Designing a minibinder against a DUF3224 domain-containing protein

The target is a DUF3224 domain-containing protein, and the sequence used here may be just one domain of it. The site centres on the edge of a β-strand, with neighbouring strands and loops around it. The binder is an 89-residue miniprotein.

Target sequence: MSVHHGKEGEVVVGGSAVGELTSFTLETTGDVVESTQMSDGAKSFIAGRTSFSGTLEMHFDEADSVQTQLTAGASITFKLLPEGSSTGDRKFEGAGIITGMSVTQPLDGIVSRSVTFQGTDALTIGTE

Starting binder sequence: SLTVPARLPIDPDDSEKEVRHKIVRLVKREAKKLIKAGYRDDLKKGVTLNVELDHRAPVTVDVVQDKDDDNLFYVTFGGRNVIIGIPNN

Predicted structure:
Amino acid sequence: MSVHHGKEGEVVVGGSAVGELTSFTLETTGDVVESTQMSDGAKSFIAGRTSFSGTLEMHFDEADSVQTQLTAGASITFKLLPEGSSTGDRKFEGAGIITGMSVTQPLDGIVSRSVTFQGTDALTIGTE
Amino acid sequence: SLTVPARLPIDPDDSEKEVRHKIVRLVKREAKKLIKAGYRDDLKKGVTLNVELDHRAPVTVDVVQDKDDDNLFYVTFGGRNVIIGIPNN
């Protein structure tokens, strides 16, 4: 019986949701100075002269065709949706290159895939 | 504001990138623990983790849960700003 608790948020790569996502991280580098204003007015223009990178964490799933596309060197477009894809939900969008992948198997835990990426274009912050 | 001690095992050979990744995973674990223990309000106001690292200088990590989106966390350490999304639980 599969676990069905991951319905609130998702990551979309190339138009398809990544199965078994457990978390994501997003880091900007360069001149990012604002964290006090989380309103819709901060859309899209973080990116002019800054770079971003991040990670995707998921339960390993050989059957998920989206997971298998996340190989080092691959170019991707993505949407990061912490609450899910309902209208008005927070959204982070961008394009990037996969820089690495690892698979970890703890003795008693679920096998996990961790994927890193480097942004290649502007990071857009908005709503669905 | 709440301050929480934490310890993070680091291998001597871990790169700076690997250490950062381990710090982010620690923050995910600590945030989930704090929510389960009833410290959601503290997370929304901001929590500081004082992290002792093996073989490295200690790190102060500030964690703030988004006011409206419970799955989103803003994390600051070492001059870096990281957004963490935990789409479920």
């Amino acid at each position: 019986m599969s676990v069905h608790h991951g319905k609130e948020g998702e990551v979309v790569v190339g138009g398809s949701a990544v199965g078994e996502l457990t978390s994501f991280t997003l880091e900007t580098t360069g001149d990012v100075v604002e964290s006090t204003q989380m309103s819709d007015g901060a859309k899209s223009f973080i990116a002019g002269r800054t770079s971003f990178s991040g990670t995707l964490e998921m339960h390993f799933d050989e059957a998920d065709s989206v997971q298998t596309q996340l190989t080092a060197g691959a170019s991707i477009t993505f949407k990061l949706l912490p609450e899910g894809s309902s209208t008005g939900d927070r959204k982070f969008e961008g394009a990037g290159i996969i820089t690495g992948m690892s698979v970890t198997q703890p003795l008693d835990g679920i096998v996990s895939r961790s994927v890193t990426f480097q942004g290649t274009d502007a990071l857009t912050i908005g709503t669905e | 504001s709440l301050t929480v001690p934490a310890r993070l095992p680091i291998d001597p050979d871990d790169s700076e990138k690997e250490v950062r990744h381990k710090i982010v995973r620690l923050v995910k674990r600590e945030a989930k623990k704090l929510i389960k223990a009833g410290y959601r309000d503290d997370l929304k106001k901001g929590v500081t983790l004082n992290v002792e690292l093996d073989h490295r200088a200690p790190v102060t990590v500030d964690v703030v849960q988004d006011k409206d989106d419970d799955n989103l966390f803003y994390v600051t350490f070492g001059g870096r700003n990281v957004i963490i999304g935990i789409p479920n639980n």

In the starting model, the binder's fifth strand lies along that edge, with backbone hydrogen bonds from binder Ile83 to target Leu26 and from binder Gly85 to target Phe24. Binder Arg80 forms a salt bridge with target Glu27, and binder Lys28, on the first helix, hydrogen-bonds to target Ser23. Binder Asp69, Asn71 and Leu72 face a patch made of target Pro82, Glu83, Arg90 and Phe92.

Every structure here is computed rather than measured, as is every verdict on whether binding rises, falls or holds. All mutations are in the binder, and each variant is built on and compared with the baseline, the best design so far. Mutations come in pairs, so an outcome belongs to the pair.

1. Gly85Ile with Pro87Asn is predicted to render the binder far less potent at binding the target. In the baseline, Gly85 pairs with the backbone of target Phe24, while Pro87, in the following loop, makes a backbone hydrogen bond with target Gly9 and rests against it and Leu21. The variant cannot be placed reliably on the target. A branched side chain may crowd the strand pairing, and losing proline may loosen the loop. Neither mutation is kept.

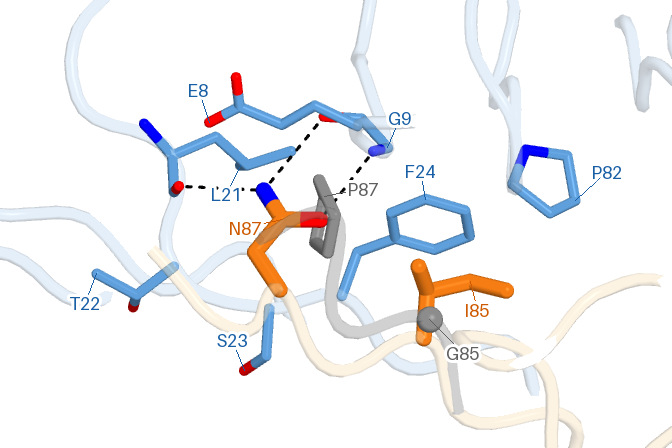
Gly85Ile and Pro87Asn near target Gly9, Leu21 and Phe24, with old side chains in gray, new ones in orange and target residues in blue. These views use one predicted model apiece and draw its polar contacts as dashes; a bond that most other predictions lack is treated as absent in the text.

2. Against the baseline, Asn71Phe with Asn81Tyr likely loses on binding, and by a wide margin. Binder Asn71, in a loop, hydrogen-bonds to the backbone of target Pro82, and Asn81, on the fifth strand, only grazes target Leu26, Glu27 and Thr28. No dependable complex emerges for the variant. Phenylalanine's side chain cannot supply that hydrogen bond, which is one possible cause, and the added bulk at position 81 is another. The baseline stays.

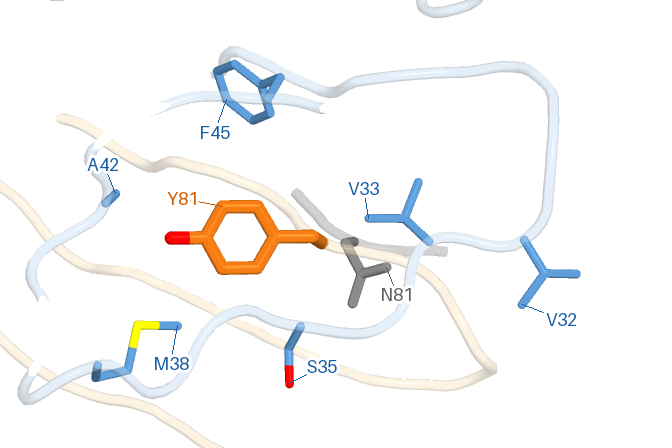
Asn81Tyr, shown with target Val33, Met38, Ala42 and Phe45.

3. As a variant of the baseline, Asp70Arg with Gly85Leu is expected to be a much weaker binder of the target. Binder Asp70, a loop residue, only brushes target Glu83, so arginine might seem a good electrostatic match, but the model finds no convincing arrangement. Glycine 85 has now twice given way to a large hydrophobic residue with this result, suggesting little room beside target Phe24. Both mutations are dropped.

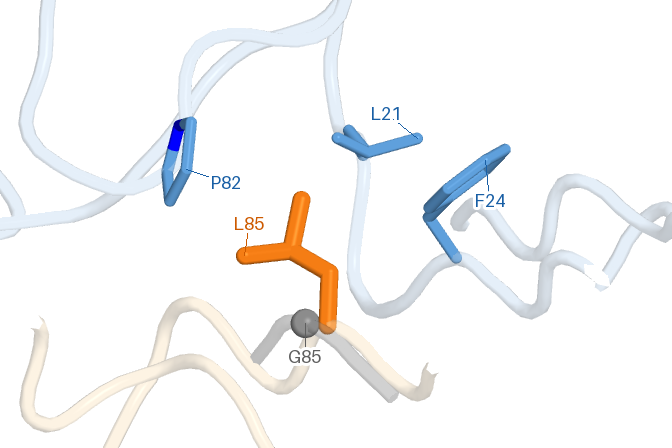
Gly85Leu beside target Leu21, Phe24 and Pro82.

4. Checked in silico, Asn71Tyr with Arg80Phe looks like a major downgrade. The pair removes both the asparagine that bonds to the backbone of target Pro82 and the arginine, on the fifth strand, that pairs with target Glu27. The variant's position on the target is too uncertain to read contacts from. Large aromatic rings are probably poor substitutes for these polar anchors, and the baseline is unchanged.

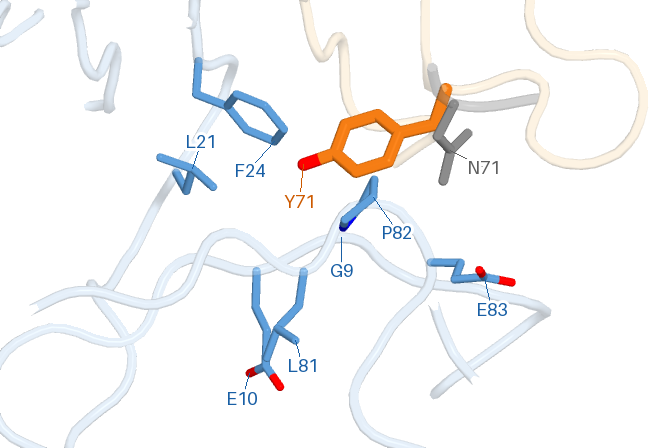
Asn71Tyr with target Leu81, Pro82 and Glu83.

5. When it comes to Asp70Arg with Asn71Asp, predicted binding gets much worse, again with no trustworthy complex. Aspartate is about the size of asparagine, but it cannot normally donate a hydrogen bond to the backbone of target Pro82, and it brings a negative charge near target Glu83. Arg70 also appeared in variant 3, so it remains a suspect too. The pair is discarded.

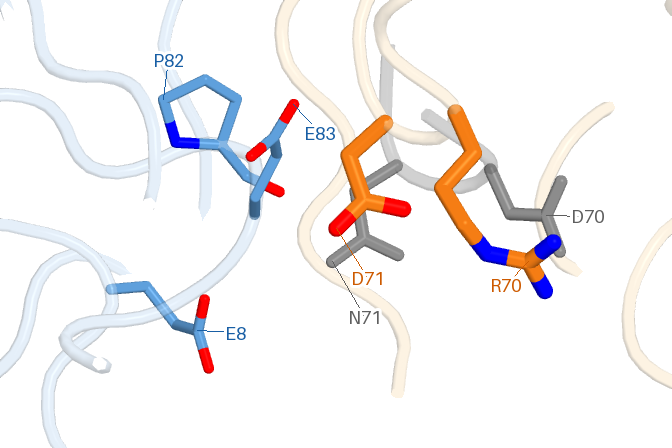
Asp70Arg and Asn71Asp near target Glu8, Pro82 and Glu83.

6. The thing to know about Lys32Arg with Asp69Ser is that the pair is predicted to strengthen the interaction with the target. On the first helix, binder Lys32 had no lasting contact, whereas the longer-reaching Arg32 hydrogen-bonds to the backbone of target Thr22. In the loop, Asp69 held a negative charge close to target Glu83, and Ser69 replaces that likely repulsion with a hydrogen bond. Binder Lys28 also gains a hydrogen bond to target Thr25, while binder Tyr74 loses contact with target Met38. Either mutation could account for the gain, and both enter the baseline.

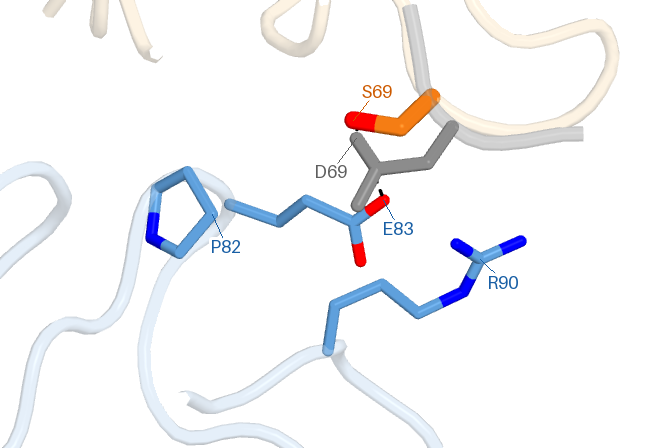
Asp69Ser with target Pro82, Glu83 and Arg90.

7. Val82Tyr with Asn89Gln renders the binder more potent in the predictions. On the fifth strand, binder Val82 touched target Glu27, and the larger Tyr82 lies across both Thr25 and Glu27. At the binder's C-terminus, Asn89 had no persistent contact and Gln89 only skims target Leu21, Thr22 and His59. Binder Ser69 fits less closely against target Glu83 but keeps its hydrogen bond. Wider coverage of the target strand is a plausible explanation, though tyrosine is not tested alone. Both mutations are carried forward.

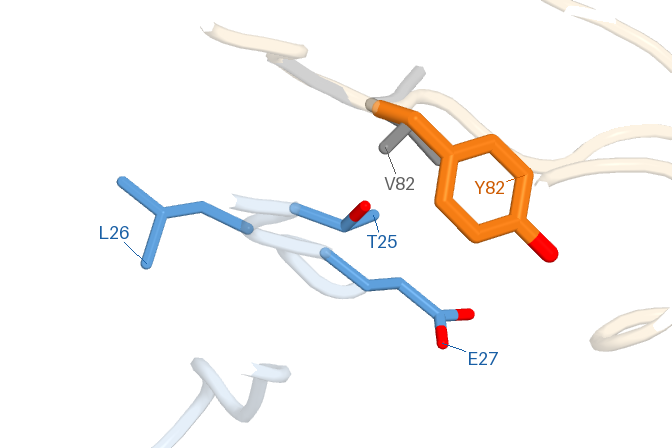
Val82Tyr with target Thr25, Leu26 and Glu27.

8. Against the baseline, Asp66Gln with Tyr82Glu likely loses heavily on binding. Binder Asp66, in a loop, forms a salt bridge with target Arg90 in this baseline, but neutral Gln66 merely grazes target Glu34. Glu82 gives up target Thr25 and sets a like charge beside target Glu27. The binder shifts, gaining hydrogen bonds from its residues 70 and 71 to target Glu83, while its Leu72 loses target Arg90 and its Pro87 loses target Leu21 and Pro82. Removing an attraction and adding a repulsion probably both cost something. Neither change stays.

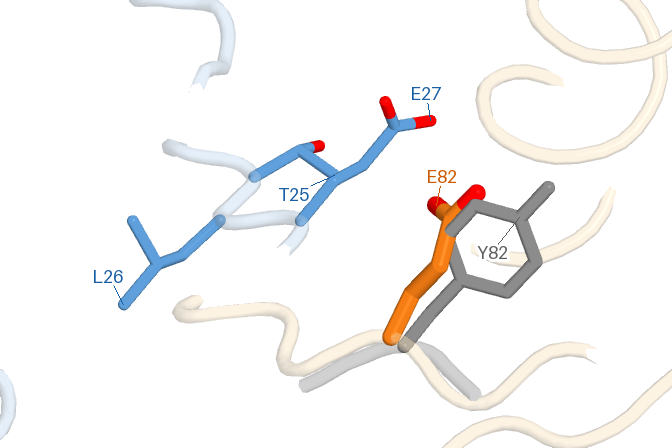
Tyr82Glu with target Thr25, Leu26 and Glu27.

9. As a variant of the baseline, Lys28Tyr with Asp68Asn is predicted to bind far more weakly. Binder Lys28 hydrogen-bonded to target Ser23 and Thr25, but Tyr28 finds no stable partner. Loop position 68 stays peripheral, near target Ser39. The bond from binder Arg32 to target Thr22 disappears, as does the bridge from binder Asp66 to target Arg90. Binder Arg25 gains links to target Glu57 and Ser114, apparently too little to compensate. The ring may sit poorly between helix and target, and the baseline stands.

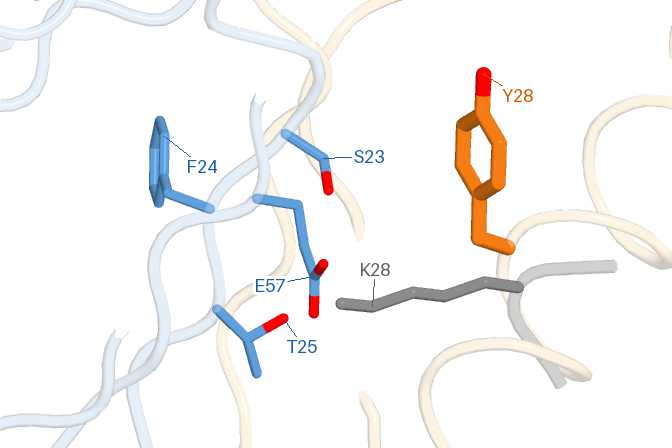
Lys28Tyr near target Ser23, Thr25 and Glu57.

10. Checked in silico, Leu72Asp with Ile86Thr looks like a severe downgrade. Binder Leu72, on the fourth strand, nestles against target Pro82, Arg90 and Phe92, while Ile86, in the terminal loop, hardly reaches target Thr22. The variant yields no credible binding geometry. Putting a charge into a largely nonpolar contact is the likelier cause, since aspartate is costly to strip of water. Both mutations are set aside.

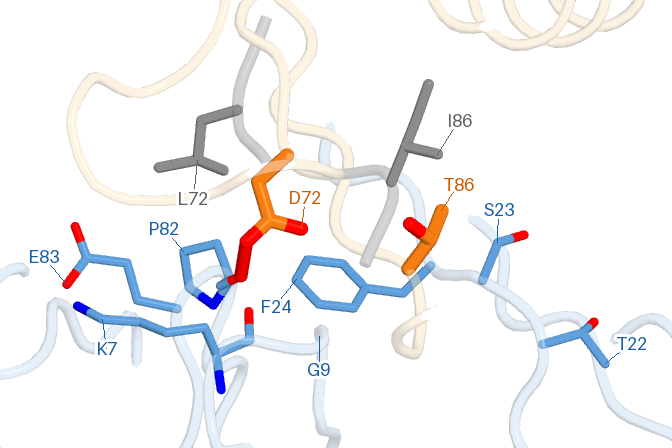
Leu72Asp and Ile86Thr with target Thr22, Phe24, Pro82 and Glu83.

11. Now, when it comes to Arg80Leu with Pro87Asp, computed binding gets worse. Binder Leu80 loses the salt bridge and only brushes target Glu27, Thr28 and Thr29. Pro87 lay against target Gly9, Leu21, Thr22 and Pro82. Asp87 keeps only Thr22, adding a backbone hydrogen bond there, and sits near the like charges of target Glu8 and Glu20. Binder Tyr74 gains a hydrogen bond to target Arg90, but binder Leu72 loses that residue and binder Ser69 loses its bond to target Glu83. Both mutations seem ill suited to these acidic surroundings, and neither is retained.

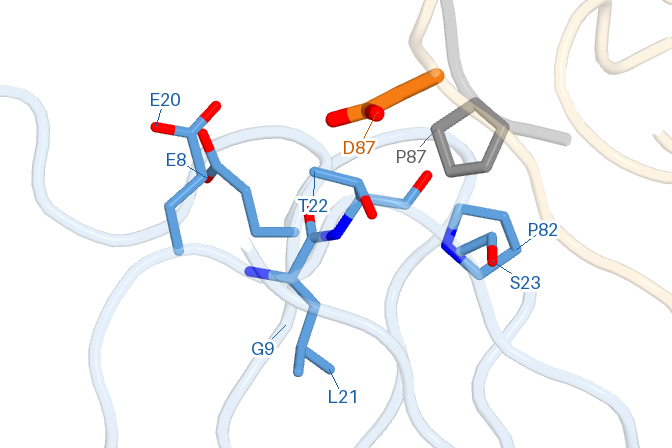
Pro87Asp among target Glu8, Glu20, Leu21 and Thr22.

12. The thing to know about Arg80Thr with Ile86Val is that the pair greatly weakens the modelled interaction. Binder Thr80 still touches target Glu27 but has no charge to offer it, and Val86 is as marginal as Ile86 was. Binder Arg32 loses its bond to target Thr22, and binder Pro87 leaves target Gly9 and Leu21, although binder Lys28 gains a salt bridge with target Glu57. Every replacement of Arg80 so far has accompanied a loss, which suggests that its charge matters. The baseline holds.

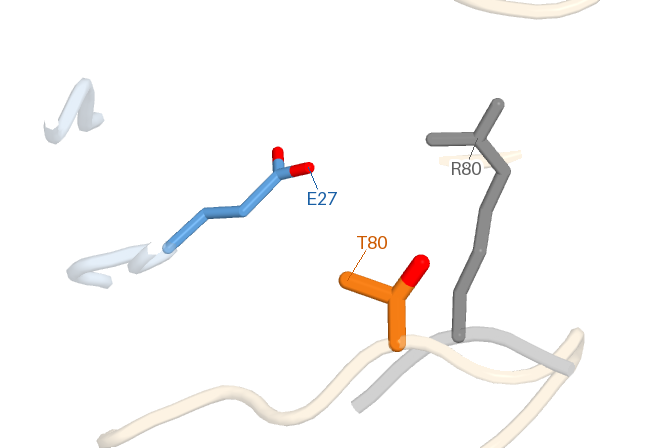
Arg80Thr beside target Glu27.

13. Tyr74Arg with Ile84Thr is expected to render the binder much less potent. In the baseline, binder Tyr74 on the fourth strand only grazes target Arg90, and Ile84 on the fifth only grazes target Phe24 and Thr25. Yet the variant has no reliable placement, which such light contacts do not explain. Arg74 might repel target Arg90, or the changes might unsettle the binder's own sheet. Neither is adopted.

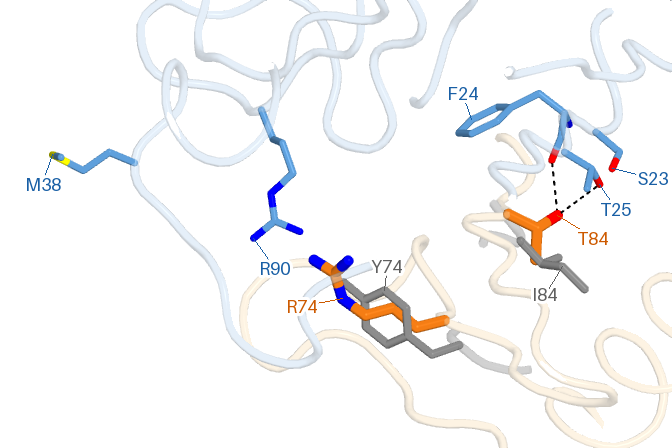
Tyr74Arg and Ile84Thr with target Phe24, Thr25, Met38 and Arg90.

14. Against the baseline, Ser69Asn with Pro87Glu likely loses on binding. Binder Asn69 touches target Glu83 without the hydrogen bond that serine made. Glu87, like Asp87 before it, bonds to the backbone of target Thr22 but gives up target Gly9, Leu21 and Pro82. The bridge from binder Asp66 to target Arg90 also goes. The new backbone bond seems insufficient to offset these losses, and the pair is not kept.

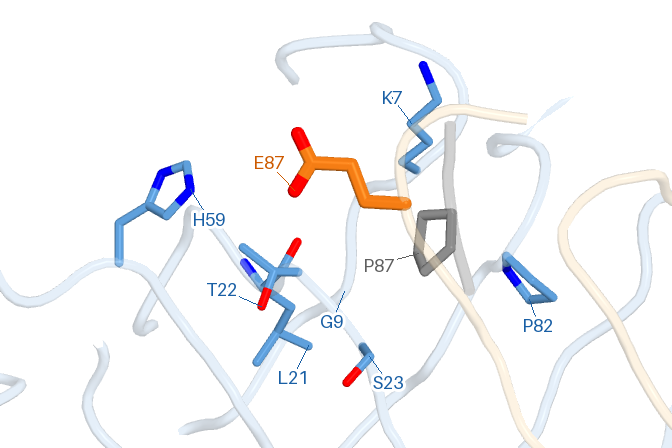
Pro87Glu with target Gly9, Leu21, Thr22 and Pro82.

15. As a variant of the baseline, Lys28Tyr with Arg32Lys is a far weaker binder by prediction. Neither new helix residue holds a consistent contact, so the hydrogen bonds to target Thr22, Ser23 and Thr25 all vanish. Binder Pro87 moves from target Gly9 and Leu21 toward Glu8, and binder Tyr74 gains a bond to target Arg90. As in variant 9, tyrosine at 28 coincides with a loss of helix contacts, here probably compounded by removing the arginine. The baseline remains.

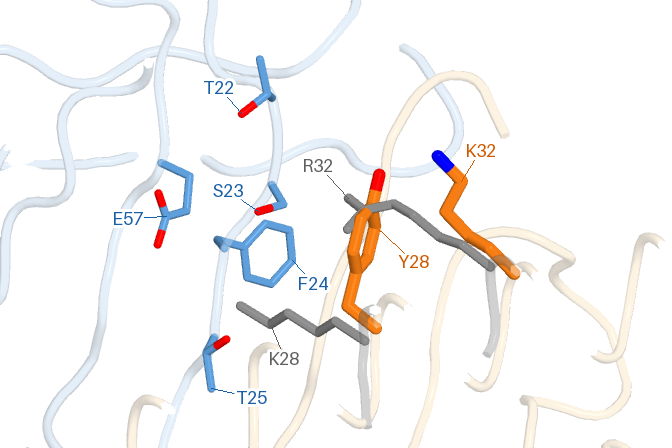
Lys28Tyr and Arg32Lys facing target Thr22, Ser23, Thr25 and Glu57.

16. Checked in silico, Lys28Leu with Asn71His looks like an upgrade. Binder Leu28 gives up lysine's hydrogen bonds but, unlike tyrosine, stays against target Ser23. His71 preserves the hydrogen bond to the backbone of target Pro82 and adds contact with Glu83. Binder Ser69 closes on target Glu83, binder Ile84 settles against target Thr25, and binder Pro87 trades target Gly9 and Leu21 for Glu8. Fit may therefore matter more than hydrogen bonding at position 28, while histidine seems to offer a donor in a smaller ring than tyrosine's. Both mutations join the baseline.

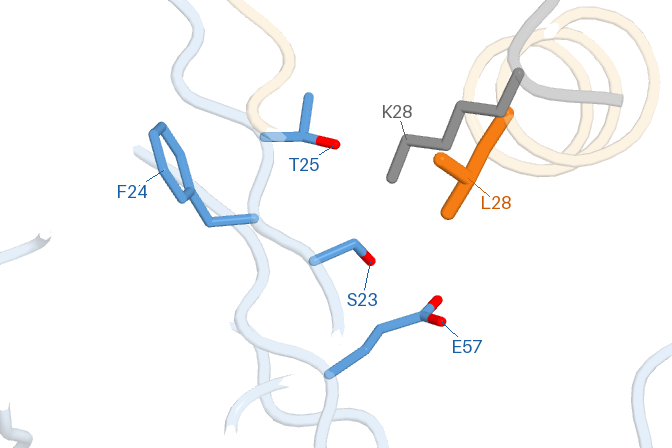
Lys28Leu with target Ser23, Phe24, Thr25 and Glu57.

17. When it comes to Tyr82Phe with Ile83Leu, predicted binding gets far worse. Binder Phe82 covers target Thr25 and Glu27 as tyrosine did. Leu83 keeps the backbone bond to target Leu26 and the contact with Phe92, and also leans on Leu26. Binder Arg25 gains a bond to target Thr104, while binder Ser69 loosens against target Glu83 and binder Asn81 loses its backbone bond with target Thr28. These modest changes do not readily explain so large a drop, though losing β-branched isoleucine may weaken the strand pairing. Neither mutation is kept.

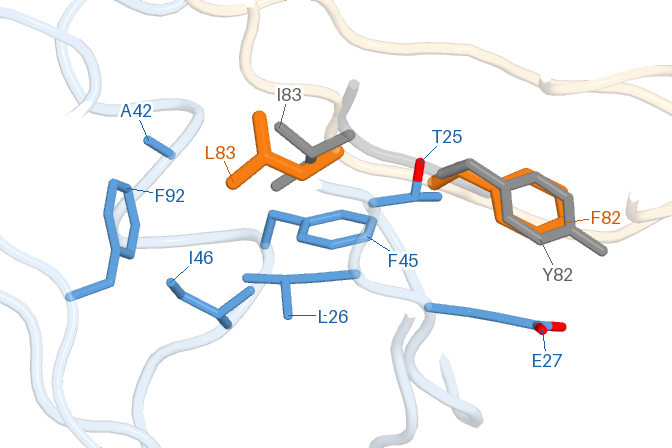
Tyr82Phe and Ile83Leu with target Thr25, Leu26, Glu27 and Phe92.

The best design is variant 16, which carries Lys28Leu, Lys32Arg, Asp69Ser, Asn71His, Val82Tyr and Asn89Gln. It is predicted to bind far better than the starting design, and its interface is modelled with confidence.

Final binder sequence: SLTVPARLPIDPDDSEKEVRHKIVRLVLREARKLIKAGYRDDLKKGVTLNVELDHRAPVTVDVVQDKDSDHLFYVTFGGRNYIIGIPNQ

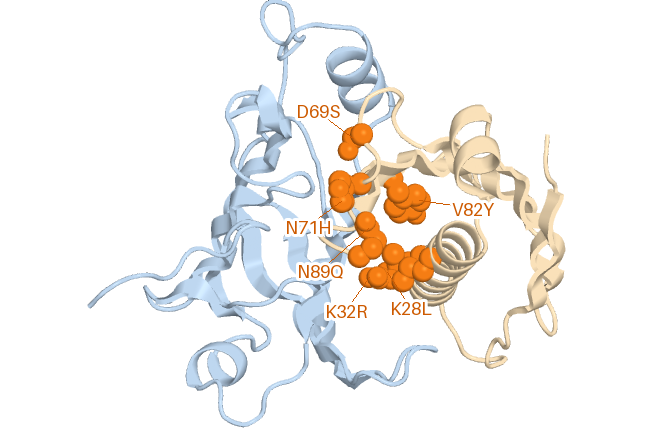
The whole final complex, with the target in pale blue, the binder in pale orange and side chains that differ from the start as orange spheres.

The predictions favor a binder that pairs a strand with the target's edge, joining the backbones of binder Asn81, Ile83 and Gly85 to target Thr28, Leu26 and Phe24. Along that strand they favor a positive Arg80 for target Glu27, Tyr82 across target Thr25 and Glu27, isoleucines at 83 and 84, and glycine at 85, with proline at 87 just beyond. On the helix, they favor a medium-sized aliphatic Leu28 against target Ser23 and Arg32 reaching the backbone of target Thr22. At the neighbouring patch, they favor an acidic Asp66 for target Arg90, a small neutral Ser69 for target Glu83, a donor such as His71 for the backbone of target Pro82, and a hydrophobic Leu72 against target Pro82, Arg90 and Phe92.

The predictions disfavor acidic side chains at binder positions 69, 71, 72, 82 and 87, bulk at 85, tyrosine at 28, phenylalanine or tyrosine at 71, and removal of the charge at 80. Even conservative changes within the paired strand call for caution. Each preference is inferred from paired mutations and has yet to be tested by experiment.